Shaping a nanobody against holo-[acyl-carrier-protein] synthase

A glutamate projects from a helix of bacterial holo-[acyl-carrier-protein] synthase, the target here. A second glutamate, an asparagine, a leucine and an isoleucine lie close by, and the surrounding loops carry several lysines. The binder facing this site is a nanobody of 113 residues.

Target sequence: MSNIHGIGVDQVNLNRVRKILKKSKSKFEARCFTNHEIEYANKFNDPAKRLGARFAAKEAVMKSLGKGWRELKWKEIEITGGGKPTVNLYGNASELAEINKIGTIHVSLSHENETAIAFVVSEVA

Starting nanobody: QVQLQESGGGLVQPGGSLRLSCAASGTDFSLNTMGWYRQAPGKERELVASINSEGIPLYAESVEGRFTISRDNVKNTLYLQMNSLKPEDTAMYYCRDKGTKSWGQGTQVTVSS

In silico complex, binder last:
Amino acid sequence: MSNIHGIGVDQVNLNRVRKILKKSKSKFEARCFTNHEIEYANKFNDPAKRLGARFAAKEAVMKSLGKGWRELKWKEIEITGGGKPTVNLYGNASELAEINKIGTIHVSLSHENETAIAFVVSEVA
Amino acid sequence: QVQLQESGGGLVQPGGSLRLSCAASGTDFSLNTMGWYRQAPGKERELVASINSEGIPLYAESVEGRFTISRDNVKNTLYLQMNSLKPEDTAMYYCRDKGTKSWGQGTQVTVSS
Repeated sequence: MSNIHGIGVDQVNLNRVRKILKKSKSKFEARCFTNHEIEYANKFNDPAKRLGARFAAKEAVMKSLGKGWRELKWKEIEITGGGKPTVNLYGNASELAEINKIGTIHVSLSHENETAIAFVVSEVA
Repeated sequence: QVQLQESGGGLVQPGGSLRLSCAASGTDFSLNTMGWYRQAPGKERELVASINSEGIPLYAESVEGRFTISRDNVKNTLYLQMNSLKPEDTAMYYCRDKGTKSWGQGTQVTVSS
């Protein structure tokens, strides 16, 4: 019996994230991140690194949730923790996980040079 | 105190239609996500459809394309239009206010020849 519901992968160019943060920081942050994620990233000299990784992770999580994921808002998926990331779901993301009977969501983050990548596996509940 | 009253269940032949209603009181209905759940004998209660405060619906795969959830925030009423009913849709259907975590008493839907 398979326990995997879905898989998601995404990557992001950190230089593009830095450009967005220079041009439209408030709009980008308000659309895509929770206050907790913003506060965490802003403790570092280069917030784009943490925000970019979380952006990629949110995309990967969305893809792993199955049918209906295109209706989700970015802030409904929160990535917390530095070394071992944890996924918190709110609003419609939480509802989608319940209706698709999704259990544990695993996230792994990596980066090299100016690319961040996120890999996600969602389990069946 | 929150009260949720379902109605509209009944006996229907396969291929038929029913419209369920859930009247809500004692809650800030327009701010809460509302859901329809069902429970068949011997099975766990499962989410069938939900609709958030902005009117965005979600459906279980087993009912998508056949059921339509809607809400009337003026009348504080949640609806489930059920078309093309199948025997496997037979269950007790419950309304839930997910903001208050409250349940209705349920309305029976039976689909049989």

Every structure and binding effect described here comes from computation, and none has been measured. Residues are numbered sequentially along each chain, without an antibody numbering scheme.

In the starting model, the binder's Lys98, in CDR3, forms salt bridges with target Glu95 and Glu98. Binder Thr33 rests against target Glu95, and binder Tyr37 hydrogen-bonds to target Glu98. In CDR2, binder Asn52 hydrogen-bonds to target Asn92, while binder Leu58 lies against target Glu95 and Leu96. Each trial makes one or two swaps in the baseline, meaning the best binder so far.

Trial 1. True or false: changing proline 57 to alanine would boost the binder's affinity for the target?

Prediction: True, affinity goes up. Neither residue makes steady contact from this CDR2 position, and binder Asn52 loses its hydrogen bond to target Asn92, so the contacts do not explain the gain. Removing proline's rigid ring may let the loop settle more comfortably. Ala57 joins the baseline.

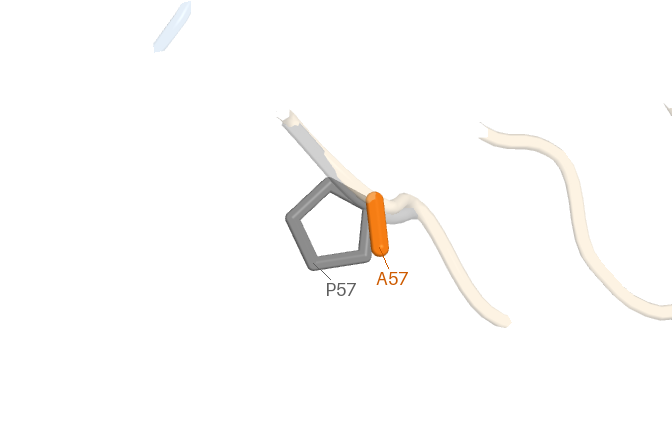
Proline 57 to alanine, with the old side chain gray and the new one orange; target residues, blue in close-ups, are too distant to appear here. These views use one predicted model apiece and draw its polar contacts as dashes; the text counts only contacts that most of the models share.

Trial 2. What does changing asparagine 52 to aspartate do to binding?

Prediction: It weakens binding greatly. Binder Asn52 only grazes target Asn92. Aspartate is similar in shape but negatively charged, and in this sequence it yields no reliable bound arrangement, which leaves the cause open. The baseline stands.

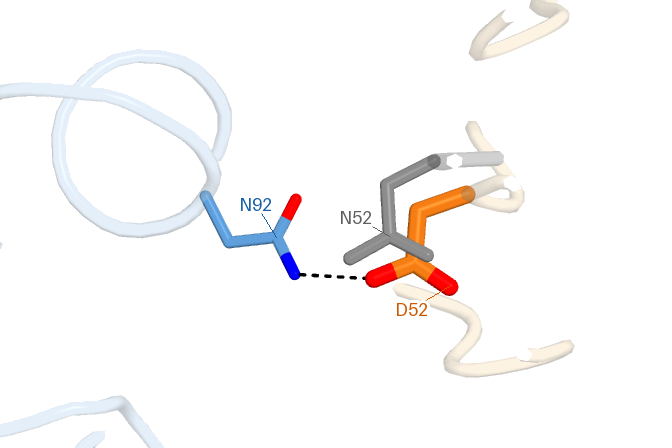
Asparagine 52 to aspartate, beside target Asn92.

Trial 3. How does a variant with threonine 33 to serine and leucine 58 to phenylalanine stack up against the baseline on binding?

Prediction: Behind it. Serine lacks threonine's methyl group and loses the contact with target Glu95. The phenylalanine ring reaches further than leucine, adding target Glu71 and Ile99, and binder Asn52 regains its hydrogen bond. However, binder Glu54 loses a salt bridge with target Lys73, and binder Ala60 leaves target Ile99. Either swap could be responsible, and neither is kept.

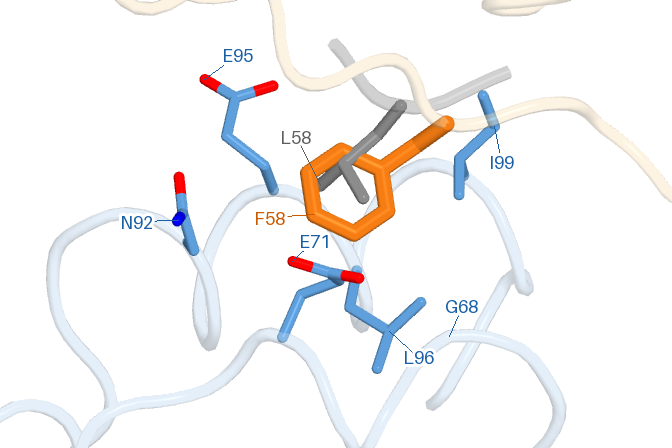
Leucine 58 to phenylalanine, among target Glu71, Asn92, Glu95, Leu96 and Ile99.

Trial 4. What is changing leucine 58 to isoleucine likely to do to binding?

Prediction: Likely diminish it sharply. Binder Leu58 sits against target Asn92, Glu95 and Leu96, whereas the variant cannot be placed with confidence. Isoleucine is similarly hydrophobic but branches nearer the backbone, which suggests that shape matters here. Leucine stays.

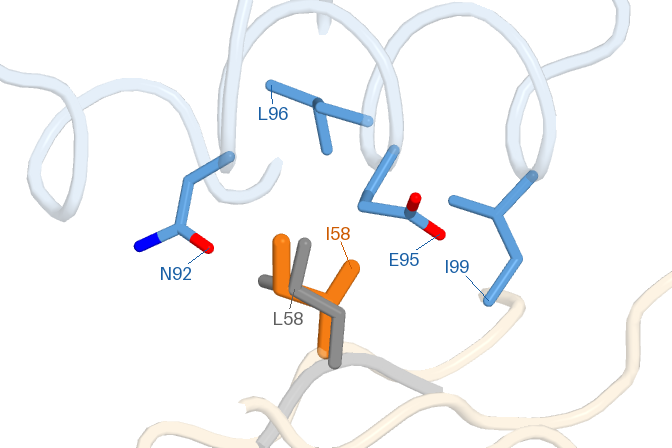
Leucine 58 to isoleucine, with target Asn92, Glu95, Leu96 and Ile99.

Trial 5. True or false: isoleucine 56 to asparagine, together with lysine 98 to arginine, would raise affinity?

Prediction: False; affinity drops steeply. In the baseline, Ile56 brushes target Glu71 and Asn92, and Lys98 pairs with both of the target's helix glutamates. The variant has no dependable modelled complex, so the effects of added polarity and a bulkier charged group cannot be separated. Both swaps are dropped.

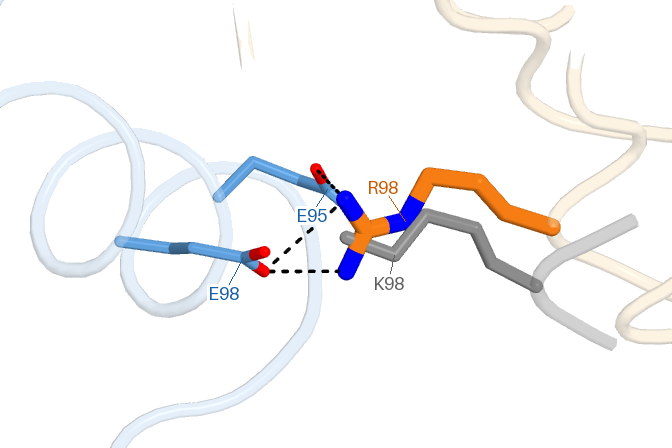
Lysine 98 to arginine, facing target Glu95 and Glu98.

Trial 6. What do leucine 31 to isoleucine and serine 50 to threonine do to binding?

Prediction: They strengthen it. Binder position 31, in CDR1, has no lasting contact before or after. At position 50, serine hardly reaches target Glu95, while threonine packs against it, and binder Leu58 also picks up target Glu71. The added methyl group plausibly fills a small gap, although this trial cannot divide the credit. Both swaps enter the baseline.

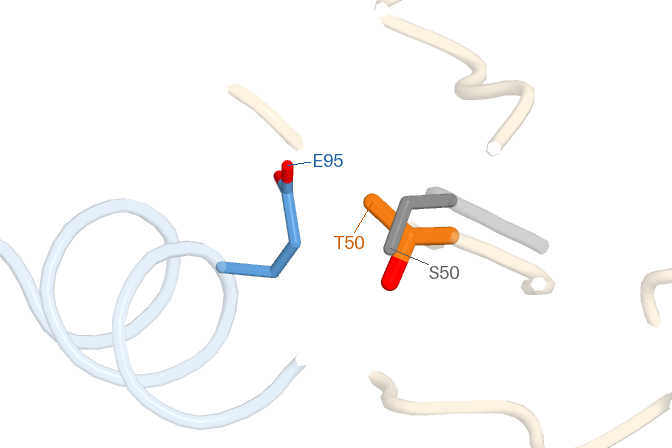
Serine 50 to threonine, next to target Glu95.

Trial 7. How does leucine 58 to isoleucine compare with this updated baseline on binding?

Prediction: Behind it. Isoleucine keeps target Asn92 and Leu96 and gains Ile99, but gives up target Glu71 and Glu95. Glutamate has a short hydrocarbon stem beneath its charge, and leucine's shape may suit those stems better. Leu58 is retained.

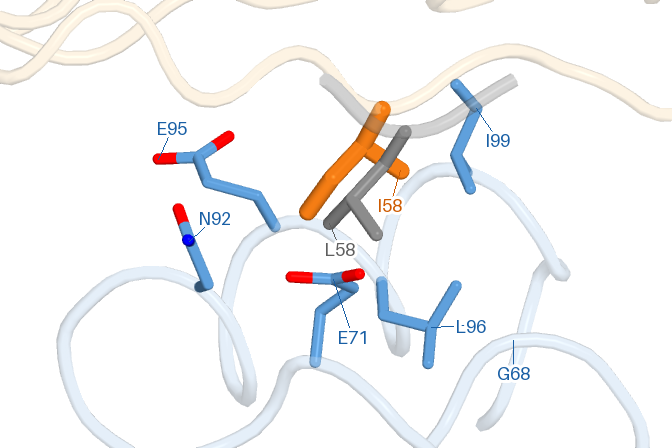
Leucine 58 to isoleucine, among target Glu71, Asn92, Glu95, Leu96 and Ile99.

Trial 8. What are threonine 50 to serine and isoleucine 56 to threonine likely to do to binding?

Prediction: Likely diminish it. Binder Thr50 rests on target Glu95 and binder Ile56 on target Glu71, and both contacts fade to a light touch with the smaller replacements. Lost packing is a reasonable explanation, though each swap's share is unknown. The baseline is unchanged.

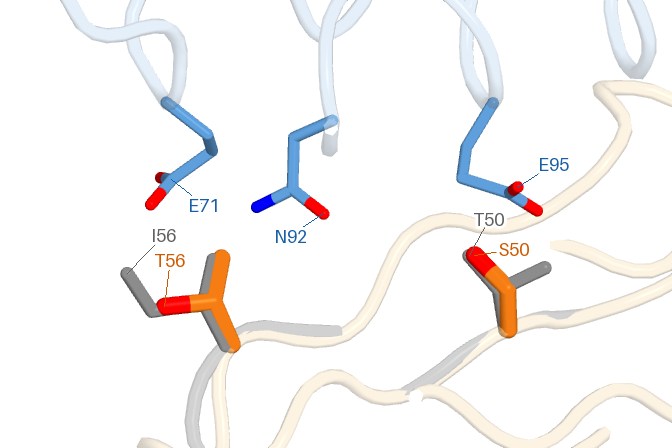
Isoleucine 56 to threonine and threonine 50 to serine, with target Glu71, Asn92 and Glu95.

Trial 9. True or false: threonine 50 to leucine plus leucine 58 to tryptophan would boost affinity?

Prediction: False; affinity falls a long way. Both original side chains touch target Glu95, and binder Leu58 also meets target Glu71, Asn92 and Leu96. With both enlarged, no convincing complex emerges. Crowding against the helix is one possible cause, and the pair is discarded.

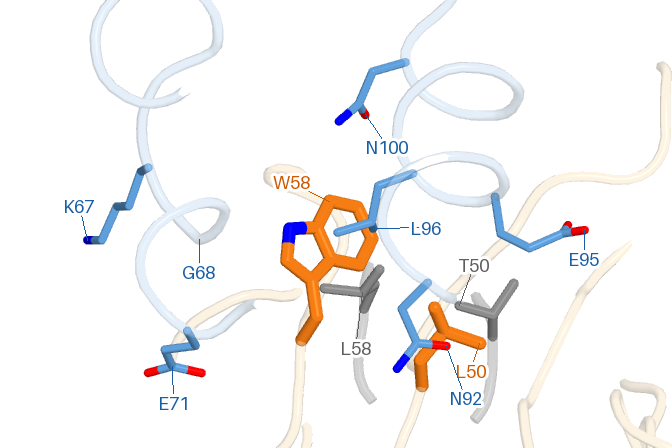
Leucine 58 to tryptophan and threonine 50 to leucine, near target Glu71, Asn92, Glu95 and Leu96.

Trial 10. What does lysine 98 to arginine do to binding on its own?

Prediction: It weakens binding severely. Binder Lys98 lies along target Glu95 and forms salt bridges with it and target Glu98. Arginine preserves the charge, yet the binder's placement becomes uncertain. Its broad, flat guanidinium group may fit less well than lysine's compact amino group. Lysine remains.

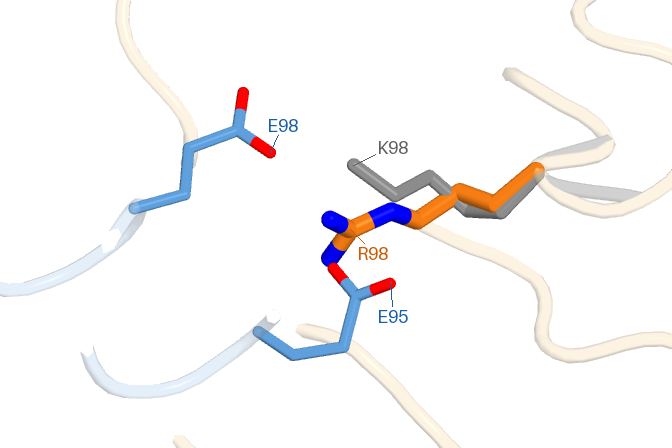
Lysine 98 to arginine, with the variant overlaid on the earlier design's pose beside target Glu95 and Glu98.

Trial 11. How does the asparagine 52 to leucine variant stack up against the baseline on binding?

Prediction: Far behind it. Leucine makes fuller contact with target Asn92, and binder Thr50 gains a hydrogen bond to target Glu95. Meanwhile binder Leu58 trades target Glu71 and Asn92 for Ile99, which binder Ala60 no longer touches. A hydrocarbon side chain cannot hydrogen-bond to the target's amide, and it may also disturb the neighbouring packing. The swap is set aside.

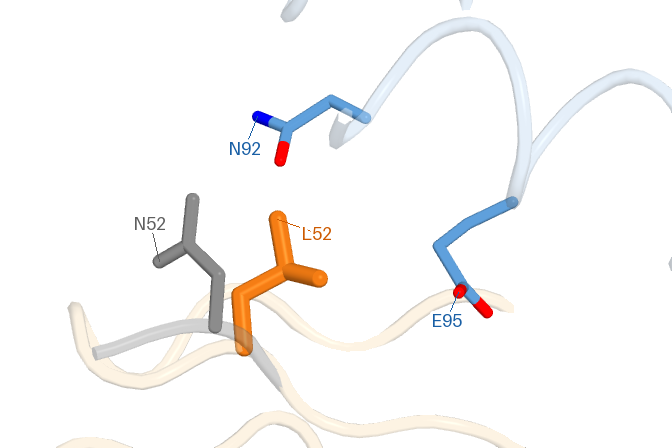
Asparagine 52 to leucine, with target Asn92 and Glu95.

Trial 12. What is changing glycine 99 to lysine likely to do to binding?

Prediction: Likely enhance it. This CDR3 position has no persistent contact in either form, so direct interactions offer no explanation. Replacing flexible glycine might steady the loop beside binder Lys98, or the added positive charge might attract the target's glutamates from a distance. Lys99 is carried forward.

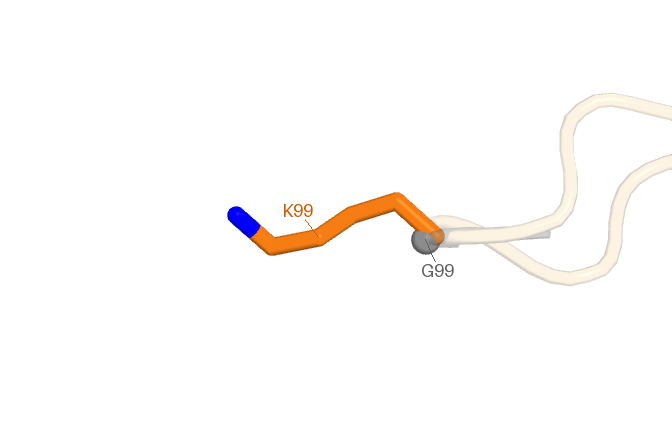
Glycine 99 to lysine, with no target residue near enough to draw.

Trial 13. True or false: leucine 58 to phenylalanine with lysine 98 to arginine would increase affinity?

Prediction: False; affinity goes down sharply. The ring adds contacts with target Gly68 and Ile99, binder Asn52 hydrogen-bonds to target Asn92, and arginine keeps both salt bridges. Yet binder positions 50 and 98 stop packing against target Glu95, and binder Tyr37 loses its hold on target Glu98. The new contacts apparently cannot offset a poorer fit around the glutamates. Neither swap is kept.

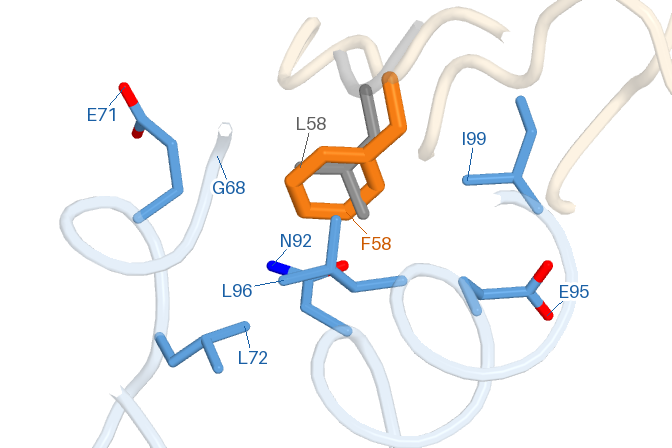
Leucine 58 to phenylalanine, among target Gly68, Glu71, Asn92, Glu95, Leu96 and Ile99.

Trial 14. What does changing leucine 58 to asparagine do to binding?

Prediction: It weakens binding greatly. Asparagine hydrogen-bonds to target Asn92 and touches Ile99, but abandons target Glu71, Glu95 and Leu96. Binder Tyr37 and Thr50 also lose their packing against the helix glutamates. A polar amide seems a poor substitute for leucine on this partly hydrophobic patch, and the baseline holds.

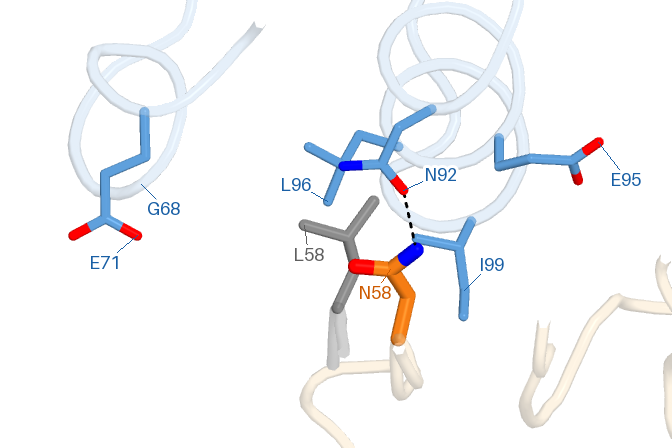
Leucine 58 to asparagine, with target Glu71, Asn92, Glu95, Leu96 and Ile99.

Trial 15. How does a variant with glutamate 54 to leucine and tyrosine 59 to glycine compare with the baseline on binding?

Prediction: Far behind it. Binder Glu54 forms a salt bridge with target Lys73, while binder Tyr59 only skims target Ile99. The variant finds no trustworthy position on the target. Losing the charge pair could matter, as could loosening CDR2 by replacing an aromatic residue with glycine. Both swaps are dropped.

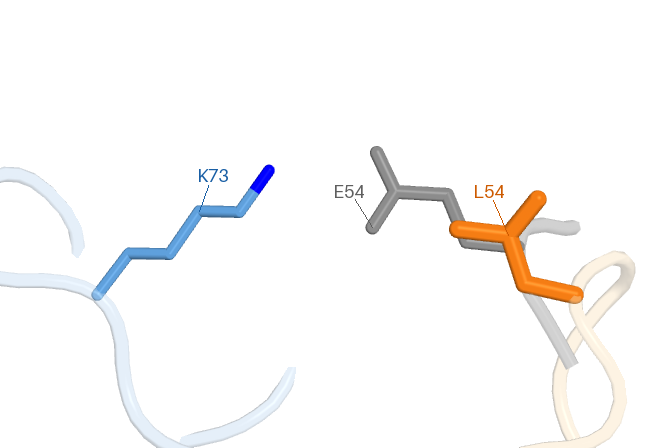
Glutamate 54 to leucine, opposite target Lys73.

Trial 16. What is changing threonine 50 to arginine likely to do to binding?

Prediction: Likely diminish it by a wide margin. Arginine keeps threonine's contact with target Glu95, adds a salt bridge to it and hydrogen-bonds to target Asn92. The whole binder shifts, however, gaining hydrogen bonds to target Asn100 and His5 while its Thr33 leaves target Glu95 and its Tyr37 leaves target Glu98. The long side chain appears to fit only by displacing established contacts. Thr50 stays.

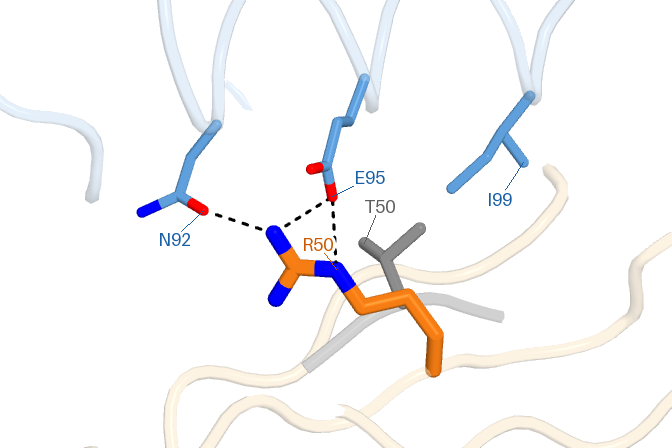
Threonine 50 to arginine, with target Asn92, Glu95 and Ile99.

Trial 17. True or false: asparagine 52 to aspartate would boost the affinity of the present baseline?

Prediction: True, affinity goes up. A glancing contact with target Asn92 becomes close packing and a hydrogen bond, which a carboxylate can readily accept from an amide. This seems to outweigh the packing lost by binder Leu58, Ala60 and Glu64 against target Glu95, Ile99 and Lys67, respectively. The same swap fares badly in trial 2, before Ile31, Thr50 and Lys99 are in the binder, so its effect depends on the surrounding sequence. Asp52 joins the baseline.

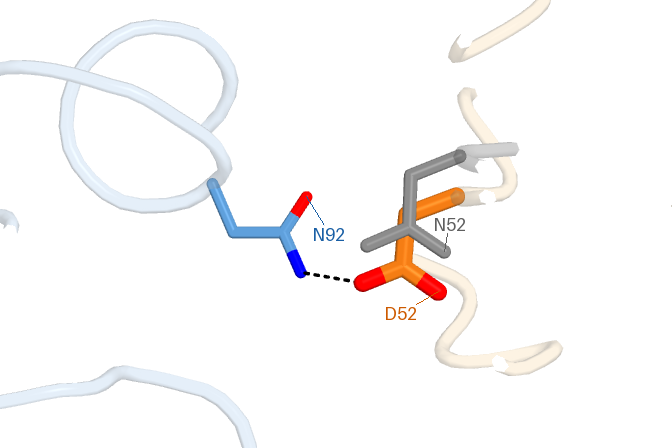
Asparagine 52 to aspartate, next to target Asn92.

Trial 18. What does lysine 98 to arginine do to binding with Asp52 in the binder?

Prediction: It weakens binding greatly. The salt bridges to target Glu95 and Glu98 survive, but arginine does not lie along Glu95 as lysine does. Binder Tyr37 stops packing against target Glu98, and binder Leu58 exchanges target Glu71 for Glu95. Charge alone appears insufficient, and lysine is kept.

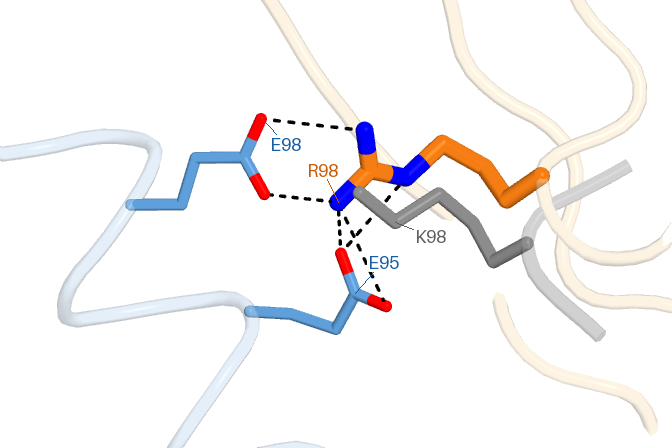
Lysine 98 to arginine, with target Glu95 and Glu98.

Trial 19. How does the aspartate 52 to serine variant stack up against the baseline on binding?

Prediction: Behind it. Serine loses the hydrogen bond to target Asn92 and scarcely reaches that residue, probably because it is shorter. Binder Leu58 slips off target Glu71 and Asn92, although it regains Glu95 and binder Glu64 again packs against target Lys67. Asp52 stays.

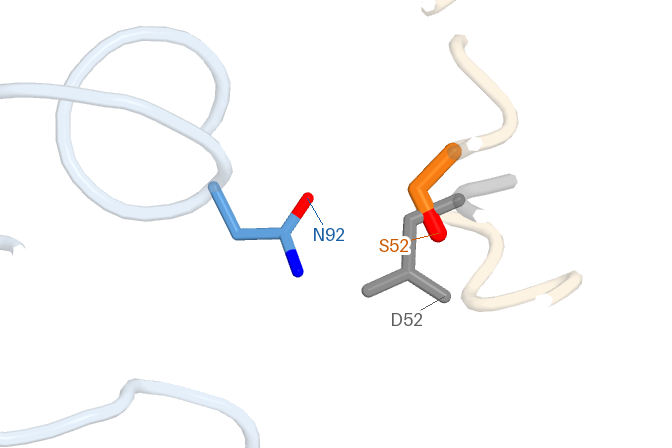
Aspartate 52 to serine, beside target Asn92.

The best design overall comes from trial 17. It carries leucine 31 to isoleucine, serine 50 to threonine, asparagine 52 to aspartate, proline 57 to alanine and glycine 99 to lysine. It is predicted to bind far better than the starting nanobody, with a confidently modelled interface.

Final nanobody: QVQLQESGGGLVQPGGSLRLSCAASGTDFSINTMGWYRQAPGKERELVATIDSEGIALYAESVEGRFTISRDNVKNTLYLQMNSLKPEDTAMYYCRDKKTKSWGQGTQVTVSS

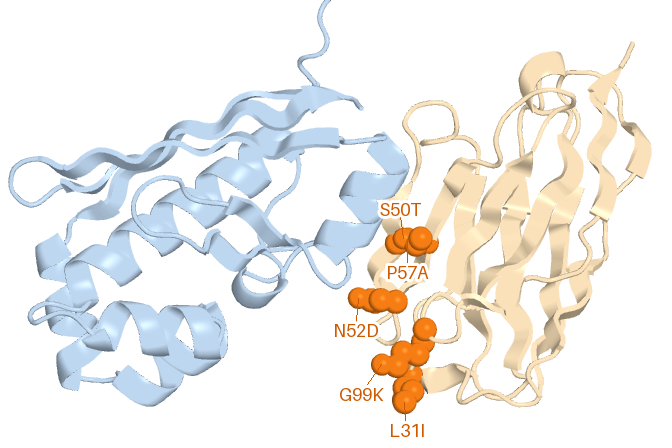
The final complex, with the target pale blue, the binder pale orange and the side chains that differ from the start as orange spheres.

For this target, the predictions favor a close fit around its Glu95 and Glu98. On the binder, that means lysine at 98 to pair with both, tyrosine at 37 to hydrogen-bond to target Glu98, and compact threonines at 33 and 50 against target Glu95. Leucine is the preferred residue among those tried at binder position 58, where it covers target Glu71, Asn92 and Leu96. Binder Leu47 and Ile56 extend the packing to target Ile99 and Glu71, respectively.

Around that core, the favored design keeps binder Glu46, Glu54 and Glu64 paired with target Lys101, Lys73 and Lys67, respectively, though none is tested alone. Aspartate at binder position 52 suits target Asn92, but only in the later baseline. Binder Ala57 and Lys99 improve predicted binding without steady contact.

The predictions argue against arginine at binder positions 50 and 98, leucine or serine at 52, and isoleucine or asparagine at 58. Aromatic residues at 58 also fare poorly, though they appear only alongside other swaps. Above all, the predictions favor preserving the packing around the two helix glutamates over adding a hydrogen bond or salt bridge at its expense.